Biochemist: What surface of the target does the binder cover?

Structural biologist: A mostly helical face, with adjoining loops, on the ribonuclease VapC from Haladaptatus sp. R4. It mixes acidic side chains with aromatic and aliphatic ones. All the structures and binding effects we discuss are computed, not measured.

Biochemist: The binder is a nanobody, and both chains are numbered sequentially.

The target is: MYGKALANSKARDSEKPTKNSAKNLTRISKRDRMNCLDSSFLIDYLEGDDGAQAWLDDREDTMLATTTVALYETYRGVLWSHSPMTMDDVFDTFDWATVLDFDETAARESAQIQRELRENGTPVGTPDVMIGAIVRSIGGTVVTRDSDFDYIRGVDVENY

The starting binder is: QVQLQESGGGLVQAGDSLRLSCAASGRTSRIPVMGWFRQAPGKEREFVAGIKVRSGSTHYADFVKGRFTISRDNVKNTVYLQMNSLKPEDTAVYYCAAARTFRDIGAEKNYNYWGQGTQVTVSS

Predicted structure:
């Protein structure tokens, strides 16, 4: 399940809010590492989950991102569930987050992660690999409740 | 933290109009929904009107549709409730509220932040 980007630049139907998004983030220090919200976080927040909401309340100064993959999964979940919430409502809820595209760099990183997972015998679903690839390519942290990210080397994991 | 401050309440006569204001301050960038509730003496607090802050889409309780209008000023972070053709049964404390989600714009339990309320009294 895959989603399209939401961005403060209004990239609703376009997946090109900025080119080379990972390169633009290469100067982020360890204290300024990009926290990247996965689909489980987005869905829990939209559903009013106390943990997701408290997590955000504590992090006014933290750089926050999500991915086009996580957004796709969230959009599909909203449409599949017969929710009164629309895709525009999802977009508007998270327009304060930077949206990271699944680009050519992420595609290479995904292939590398899949090889590592196969060598270790620890399969992970493709959307999580793609999200992990985006996050690993920028040295970021994935914010999630999905333990599958623990198998992806080189990705910091934060739970909520 | 989000703080909500209502103003504009008072005593009016049946048939009059009144405009309530709600100024929002604090961490408002993550507030997609604002609304108005009211509580008449001896009654449960009830939904009056709500607005999706970014789109401007509105939702009204059946009993006030057509008489009341919710609107917003994004520059001032202020939401208004224009109340026309007021009736004695509109007498209540009116509360401004803000929600973090779109889950159910008319349900009190989905609103996270509340003002202290402003009294509206409509005499016959």
């Amino acid at each position: 399940m895959y989603g399209k980007a939401l961005a403060n630049s209004k990239a609703r139907d376009s997946e090109k809010p900025t080119k080379n998004s990972a390169k633009n983030l290469t100067r982020i220090s360890k204290r300024d590492r990009m926290n990247c919200l996965d689909s489980s976080f987005l869905i829990d927040y939209l559903e009013g989950d106390d943990g997701a909401q408290a997590w955000l309340d504590d992090r006014e100064d933290t750089m926050l991102a999500t991915t086009t993959v996580a957004l796709y999964e969230t959009y599909r979940g909203v449409l599949w569930s017969h929710s009164p919430m629309t895709m525009d409502d999802v977009f508007d809820t998270f327009d304060w987050a930077t949206v990271l595209d699944f680009d050519e760099t992420a595609a290479r990183e995904s292939a590398q992660i899949q090889r590592e997972l196969r060598e270790n015998g620890t399969p992970v679903g493709t959307p999580d690999v793609m999200i992990g690839a985006i996050v690993r390519s920028i040295g970021g942290t994935v914010v999630t409740r999905d333990s599958d990210f623990d198998y992806i080397r080189g990705v910091d994991v934060e739970n909520y | 933290q989000v703080q909500l401050q209502e103003s504009g309440g008072g005593l009016v006569q049946a048939g009059d109009s009144l405009r309530l204001s709600c100024a929002a301050s604090g961490r408002t960038s993550r507030i997609p929904v604002m609304g108005w509730f009211r509580q008449a003496p001896g009654k449960e607090r009830e939904f009056v009107a709500g607005i999706k802050v970014r789109s401007g889409s509105t939702h009204y309780a059946d009993f006030v549709k057509g008489r009341f209008t919710i609107s917003r000023d994004n520059v001032k972070n202020t939401v208004y409730l224009q109340m026309n053709s007021l009736k004695p049964e509109d007498t209540a404390v009116y509360y401004c509220a803000a929600a973090r989600t779109f889950r159910d714009i008319g349900a009190e339990k989905n609103y996270n932040y509340w003002g202290q309320g402003t009294q509206v009294t409509v005499s016959s």

The first step puts alanine in place of Ser29, in the binder's CDR1. What happens?

Structural biologist: The calculation is indifferent. Either residue only grazes the target's Trp96, so the hydroxyl seems to matter little. The binder's Thr101 loses its packing on the target's Leu46, and the starting design remains the parent sequence, the best so far.

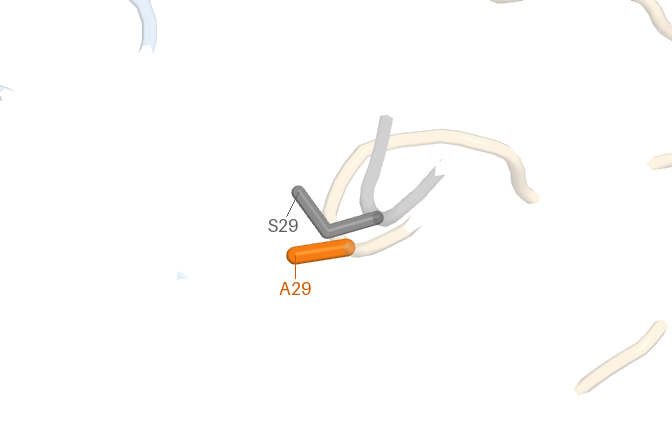
Alanine in place of Ser29, with no target residue near enough to draw; close-ups show old side chains in gray, new ones in orange and target residues in blue. The close-ups each come from a single predicted structure, whose polar contacts are dashed; only those that persist from model to model count as bonds in the text.

Biochemist: Next door, proline in place of Arg30?

Structural biologist: That is strongly disfavored by the calculation. Arginine lies against the target's Trp96, whereas the variant has no reliable pose. Proline may remove that contact and constrain the loop's backbone. Arginine stays.

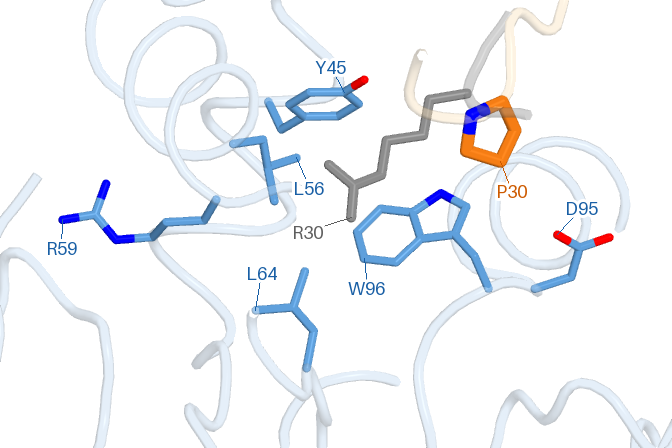
Proline in place of Arg30, overlaid on the earlier pose, with target residues including Leu56 and Trp96.

Biochemist: In CDR3, tryptophan in place of Phe102?

Structural biologist: The calculation disfavors it heavily, so it is dropped. Phenylalanine rests on the target's helical Asp89 and Thr93. With tryptophan the binder cannot be placed confidently, perhaps because the larger ring doesn't fit there.

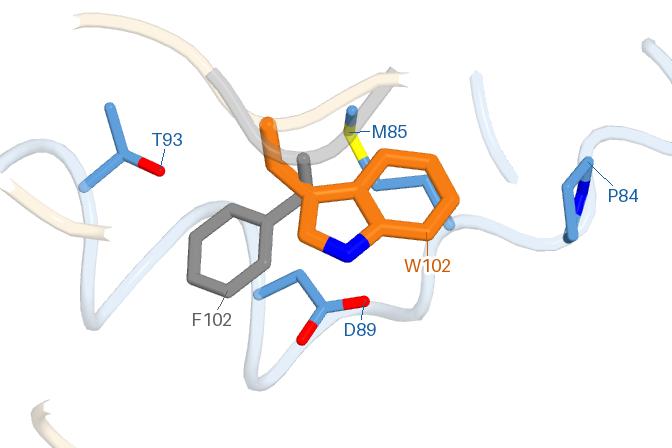
Tryptophan in place of Phe102, near the target's Met85, Asp89 and Thr93.

Biochemist: And valine in place of Tyr113, in the same loop?

Structural biologist: It is disfavored, and tyrosine stays. The ring only brushes the target's Asp57, yet the variant's pose is uncertain. So faint a contact doesn't explain the result.

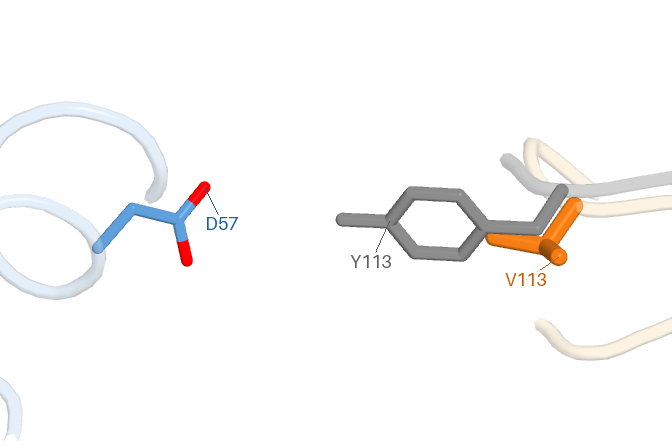
Valine in place of Tyr113, with the target's Asp57.

Biochemist: What about valine in place of Pro32, in CDR1?

Structural biologist: The calculation strongly favors it, and it enters the parent sequence. Proline has no consistent contact, and valine just reaches the target's Asp92 and Thr93. That hardly accounts for the gain; possibly the loop settles better without proline's rigid ring.

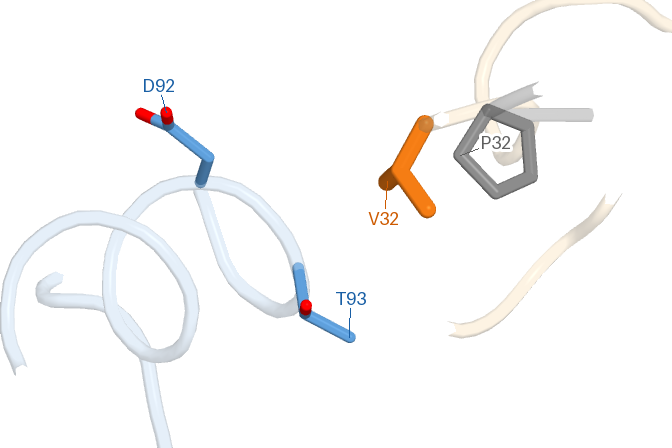
Valine in place of Pro32, with the target's Asp92 and Thr93.

Biochemist: How does alanine fare in place of Arg103, in CDR3?

Structural biologist: It is disfavored by the calculation and left behind. Arginine leans on the target's Glu47, while alanine holds no lasting contact. A methyl group presumably lacks the reach, and it brings no charge to this acidic spot.

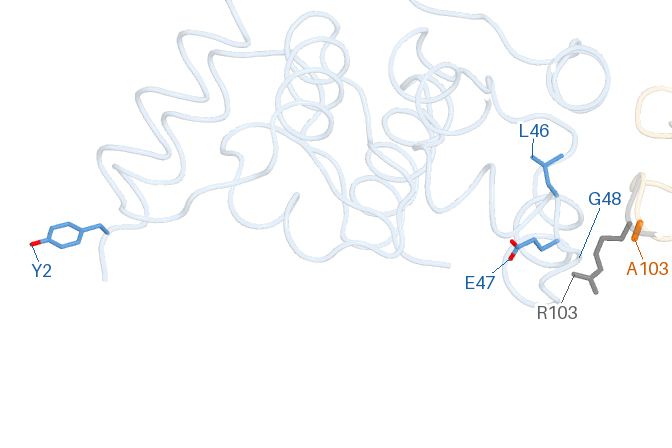
Alanine in place of Arg103, near the target's Leu46, Glu47 and Gly48.

Biochemist: In CDR2, lysine in place of Arg54?

Structural biologist: This edit is favored and carried forward. Arginine packs against the target's Asp92 and forms a salt bridge with Asp95. Lysine keeps both, adding packing on Asp95 and a hydrogen bond to the Asp92 backbone. Its compact charged tip may fit better between them.

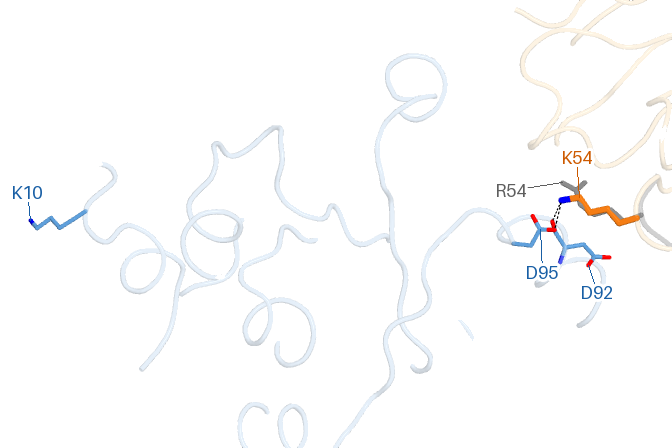
Lysine in place of Arg54, with the target's Lys10, Asp92 and Asp95.

Biochemist: Tryptophan in place of Thr101, in CDR3?

Structural biologist: The calculation disfavors it, so threonine remains. Threonine skims the target's Tyr45, Leu46 and Gln53. Tryptophan settles against Gln53, but the binder's Arg103 loses its packing on Leu46, suggesting that the bulky ring shifts its neighbors.

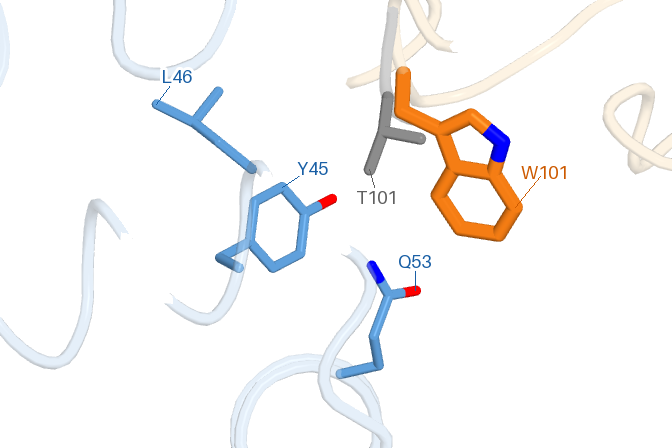
Tryptophan in place of Thr101, with the target's Tyr45, Leu46 and Gln53.

Biochemist: Then threonine in place of Arg103?

Structural biologist: Disfavored, and not retained. In this parent sequence, arginine lies along the target's Leu46 and Glu47 and hydrogen-bonds to the Glu47 backbone. Threonine manages only a hydrogen bond to the Leu46 backbone. As with alanine, losing length and charge seems costly.

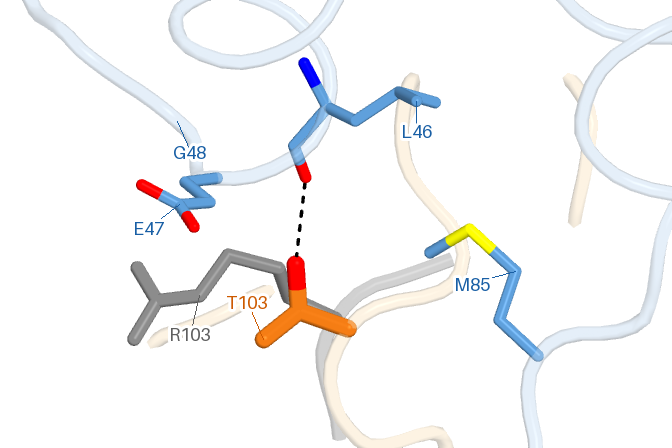
Threonine in place of Arg103, near the target's Leu46, Glu47 and Met85.

Biochemist: Back in CDR1, serine in place of Arg30?

Structural biologist: The calculation disfavors that step, so we keep arginine. It now packs against the target's Leu56, Glu60 and Trp96 and hydrogen-bonds to the Leu56 backbone, while serine merely grazes Tyr45. Elsewhere, the binder's Arg103 trades packing on Leu46 for a salt bridge with Glu47, and its Asn112 gains a hydrogen bond to Gln53. These apparently cannot replace the lost packing.

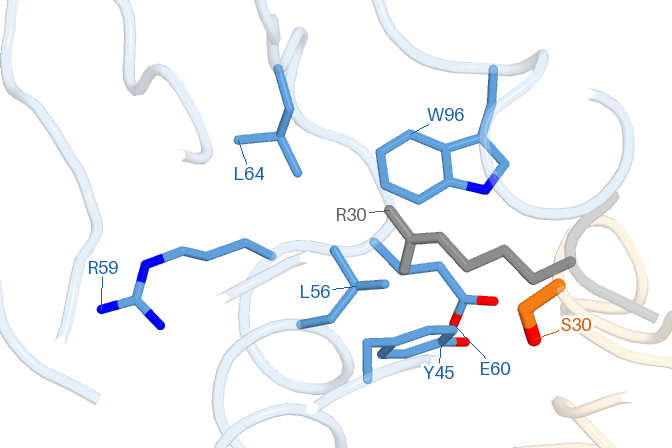
Serine in place of Arg30, with target residues including Tyr45, Leu56, Glu60 and Trp96.

Biochemist: Aspartate in place of Asn112, in CDR3?

Structural biologist: It is neither favored nor disfavored, and the parent sequence stands. Both residues make only glancing contact with the target's Gln53, so the added charge may be too peripheral to matter.

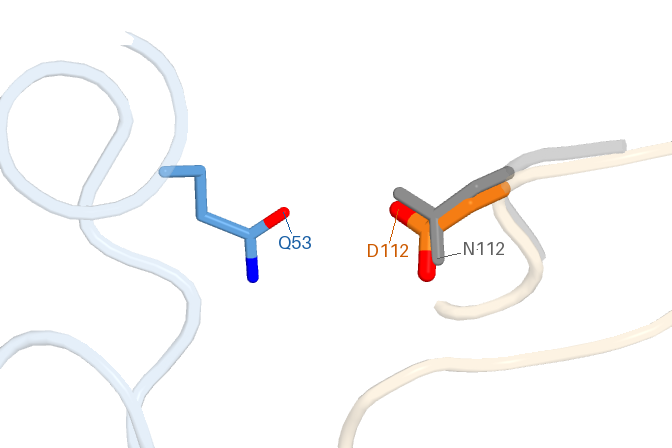
Aspartate in place of Asn112, with the target's Gln53.

Biochemist: What does tyrosine do in place of Arg30?

Structural biologist: It is favored by the calculation and joins the parent sequence. Arginine's backbone hydrogen bond and Glu60 contact go, but the ring still covers the target's Leu56 and Trp96. The binder's Arg27 also gains packing and a backbone hydrogen bond at the target's Asp57. I infer that position 30 needs nonpolar contact more than charge.

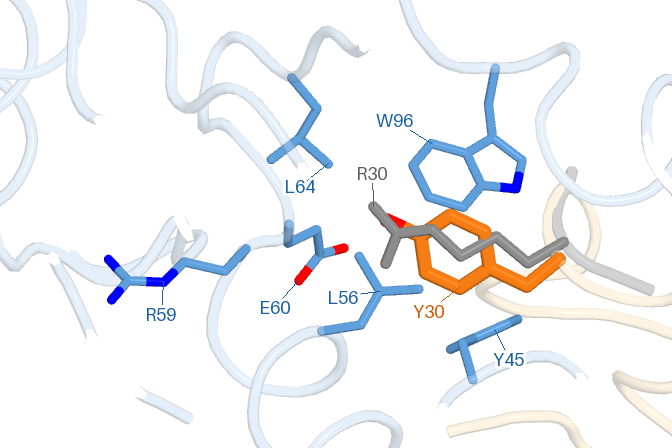
Tyrosine in place of Arg30, with target residues including Leu56, Glu60 and Trp96.

Biochemist: And valine in place of Tyr30?

Structural biologist: The calculation rates them about equally, so tyrosine stays. Valine keeps the target's Trp96 but loses Leu56. The binder's Arg27 gives up those Asp57 contacts and packs on Leu56, while its Gln1 backbone hydrogen-bonds to the target's Glu60. An aromatic ring appears optional.

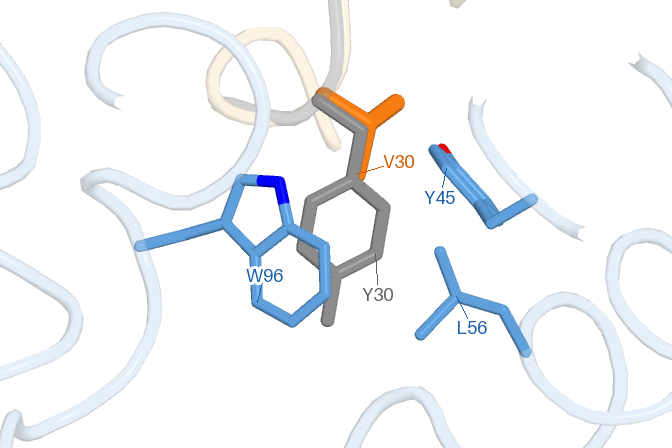
Valine in place of Tyr30, the old binder overlaid on the new pose, with the target's Tyr45, Leu56 and Trp96.

Biochemist: Glutamine in place of Tyr30?

Structural biologist: That one is disfavored and set aside. Glutamine keeps the target's Leu56 but loses Trp96, and the binder's Arg27 stops packing on Asp57. Arginine, tyrosine and valine all pack against Trp96, unlike serine and glutamine, so that contact looks like the important one.

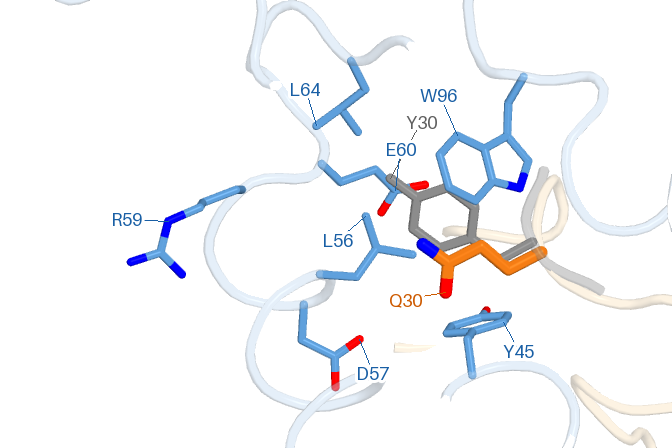
Glutamine in place of Tyr30, with target residues including Leu56, Asp57 and Trp96.

Biochemist: In CDR3, leucine in place of Thr101?

Structural biologist: The calculation favors it, and it is kept. Threonine here packs on the target's Leu46, whereas leucine lies against Tyr45. The binder's Phe102 gains packing on Asp92, and its Arg103 a hydrogen bond to the Leu46 backbone, though its Arg100 and Arg103 stop packing on Gln53 and Glu47, respectively. Leucine may offer the tyrosine ring a nonpolar partner without tryptophan's bulk.

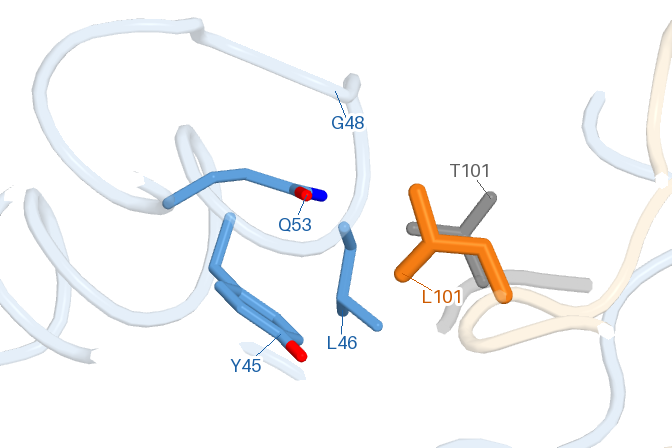
Leucine in place of Thr101, with the target's Tyr45, Leu46, Gly48 and Gln53.

Biochemist: Which design comes out best overall?

Structural biologist: The one carrying Tyr30, Val32, Lys54 and Leu101. It is strongly favored over the start, with a confidently predicted interface.

Its sequence is: QVQLQESGGGLVQAGDSLRLSCAASGRTSYIVVMGWFRQAPGKEREFVAGIKVKSGSTHYADFVKGRFTISRDNVKNTVYLQMNSLKPEDTAVYYCAAARLFRDIGAEKNYNYWGQGTQVTVSS

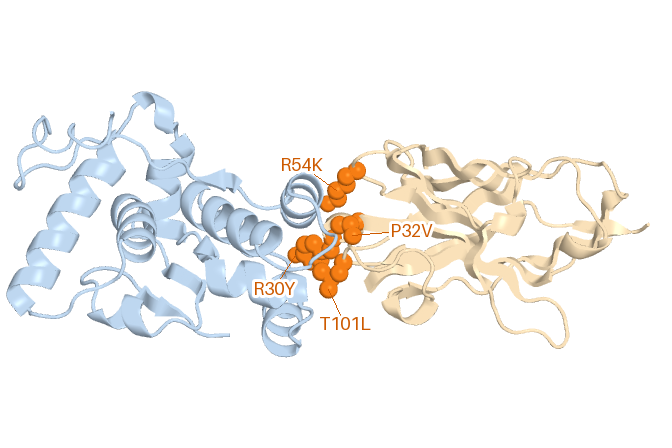
The final complex, with the target in pale blue, the binder in pale orange and side chains that differ from the start as orange spheres.

Biochemist: So what does this target want from a binder?

Structural biologist: The predictions favor positive side chains facing its acidic ones: the binder's Arg27 at the target's Glu60, Lys52 at Asp89, Lys54 at Asp95 and Arg100 at Asp57, although only position 54 among these is varied. They also favor Arg103 reaching the backbone of the target's Leu46 and Glu47.

For packing, they favor tyrosine or valine at binder position 30 against the target's Trp96, leucine at 101 against Tyr45, and phenylalanine at 102 against Asp89 and Asp92. Valine at 32 and tyrosine at 113 are preferred for reasons the contacts leave unclear. They argue against proline at 30 or 32, serine or glutamine at 30, tryptophan at 101 or 102, and short side chains at 103.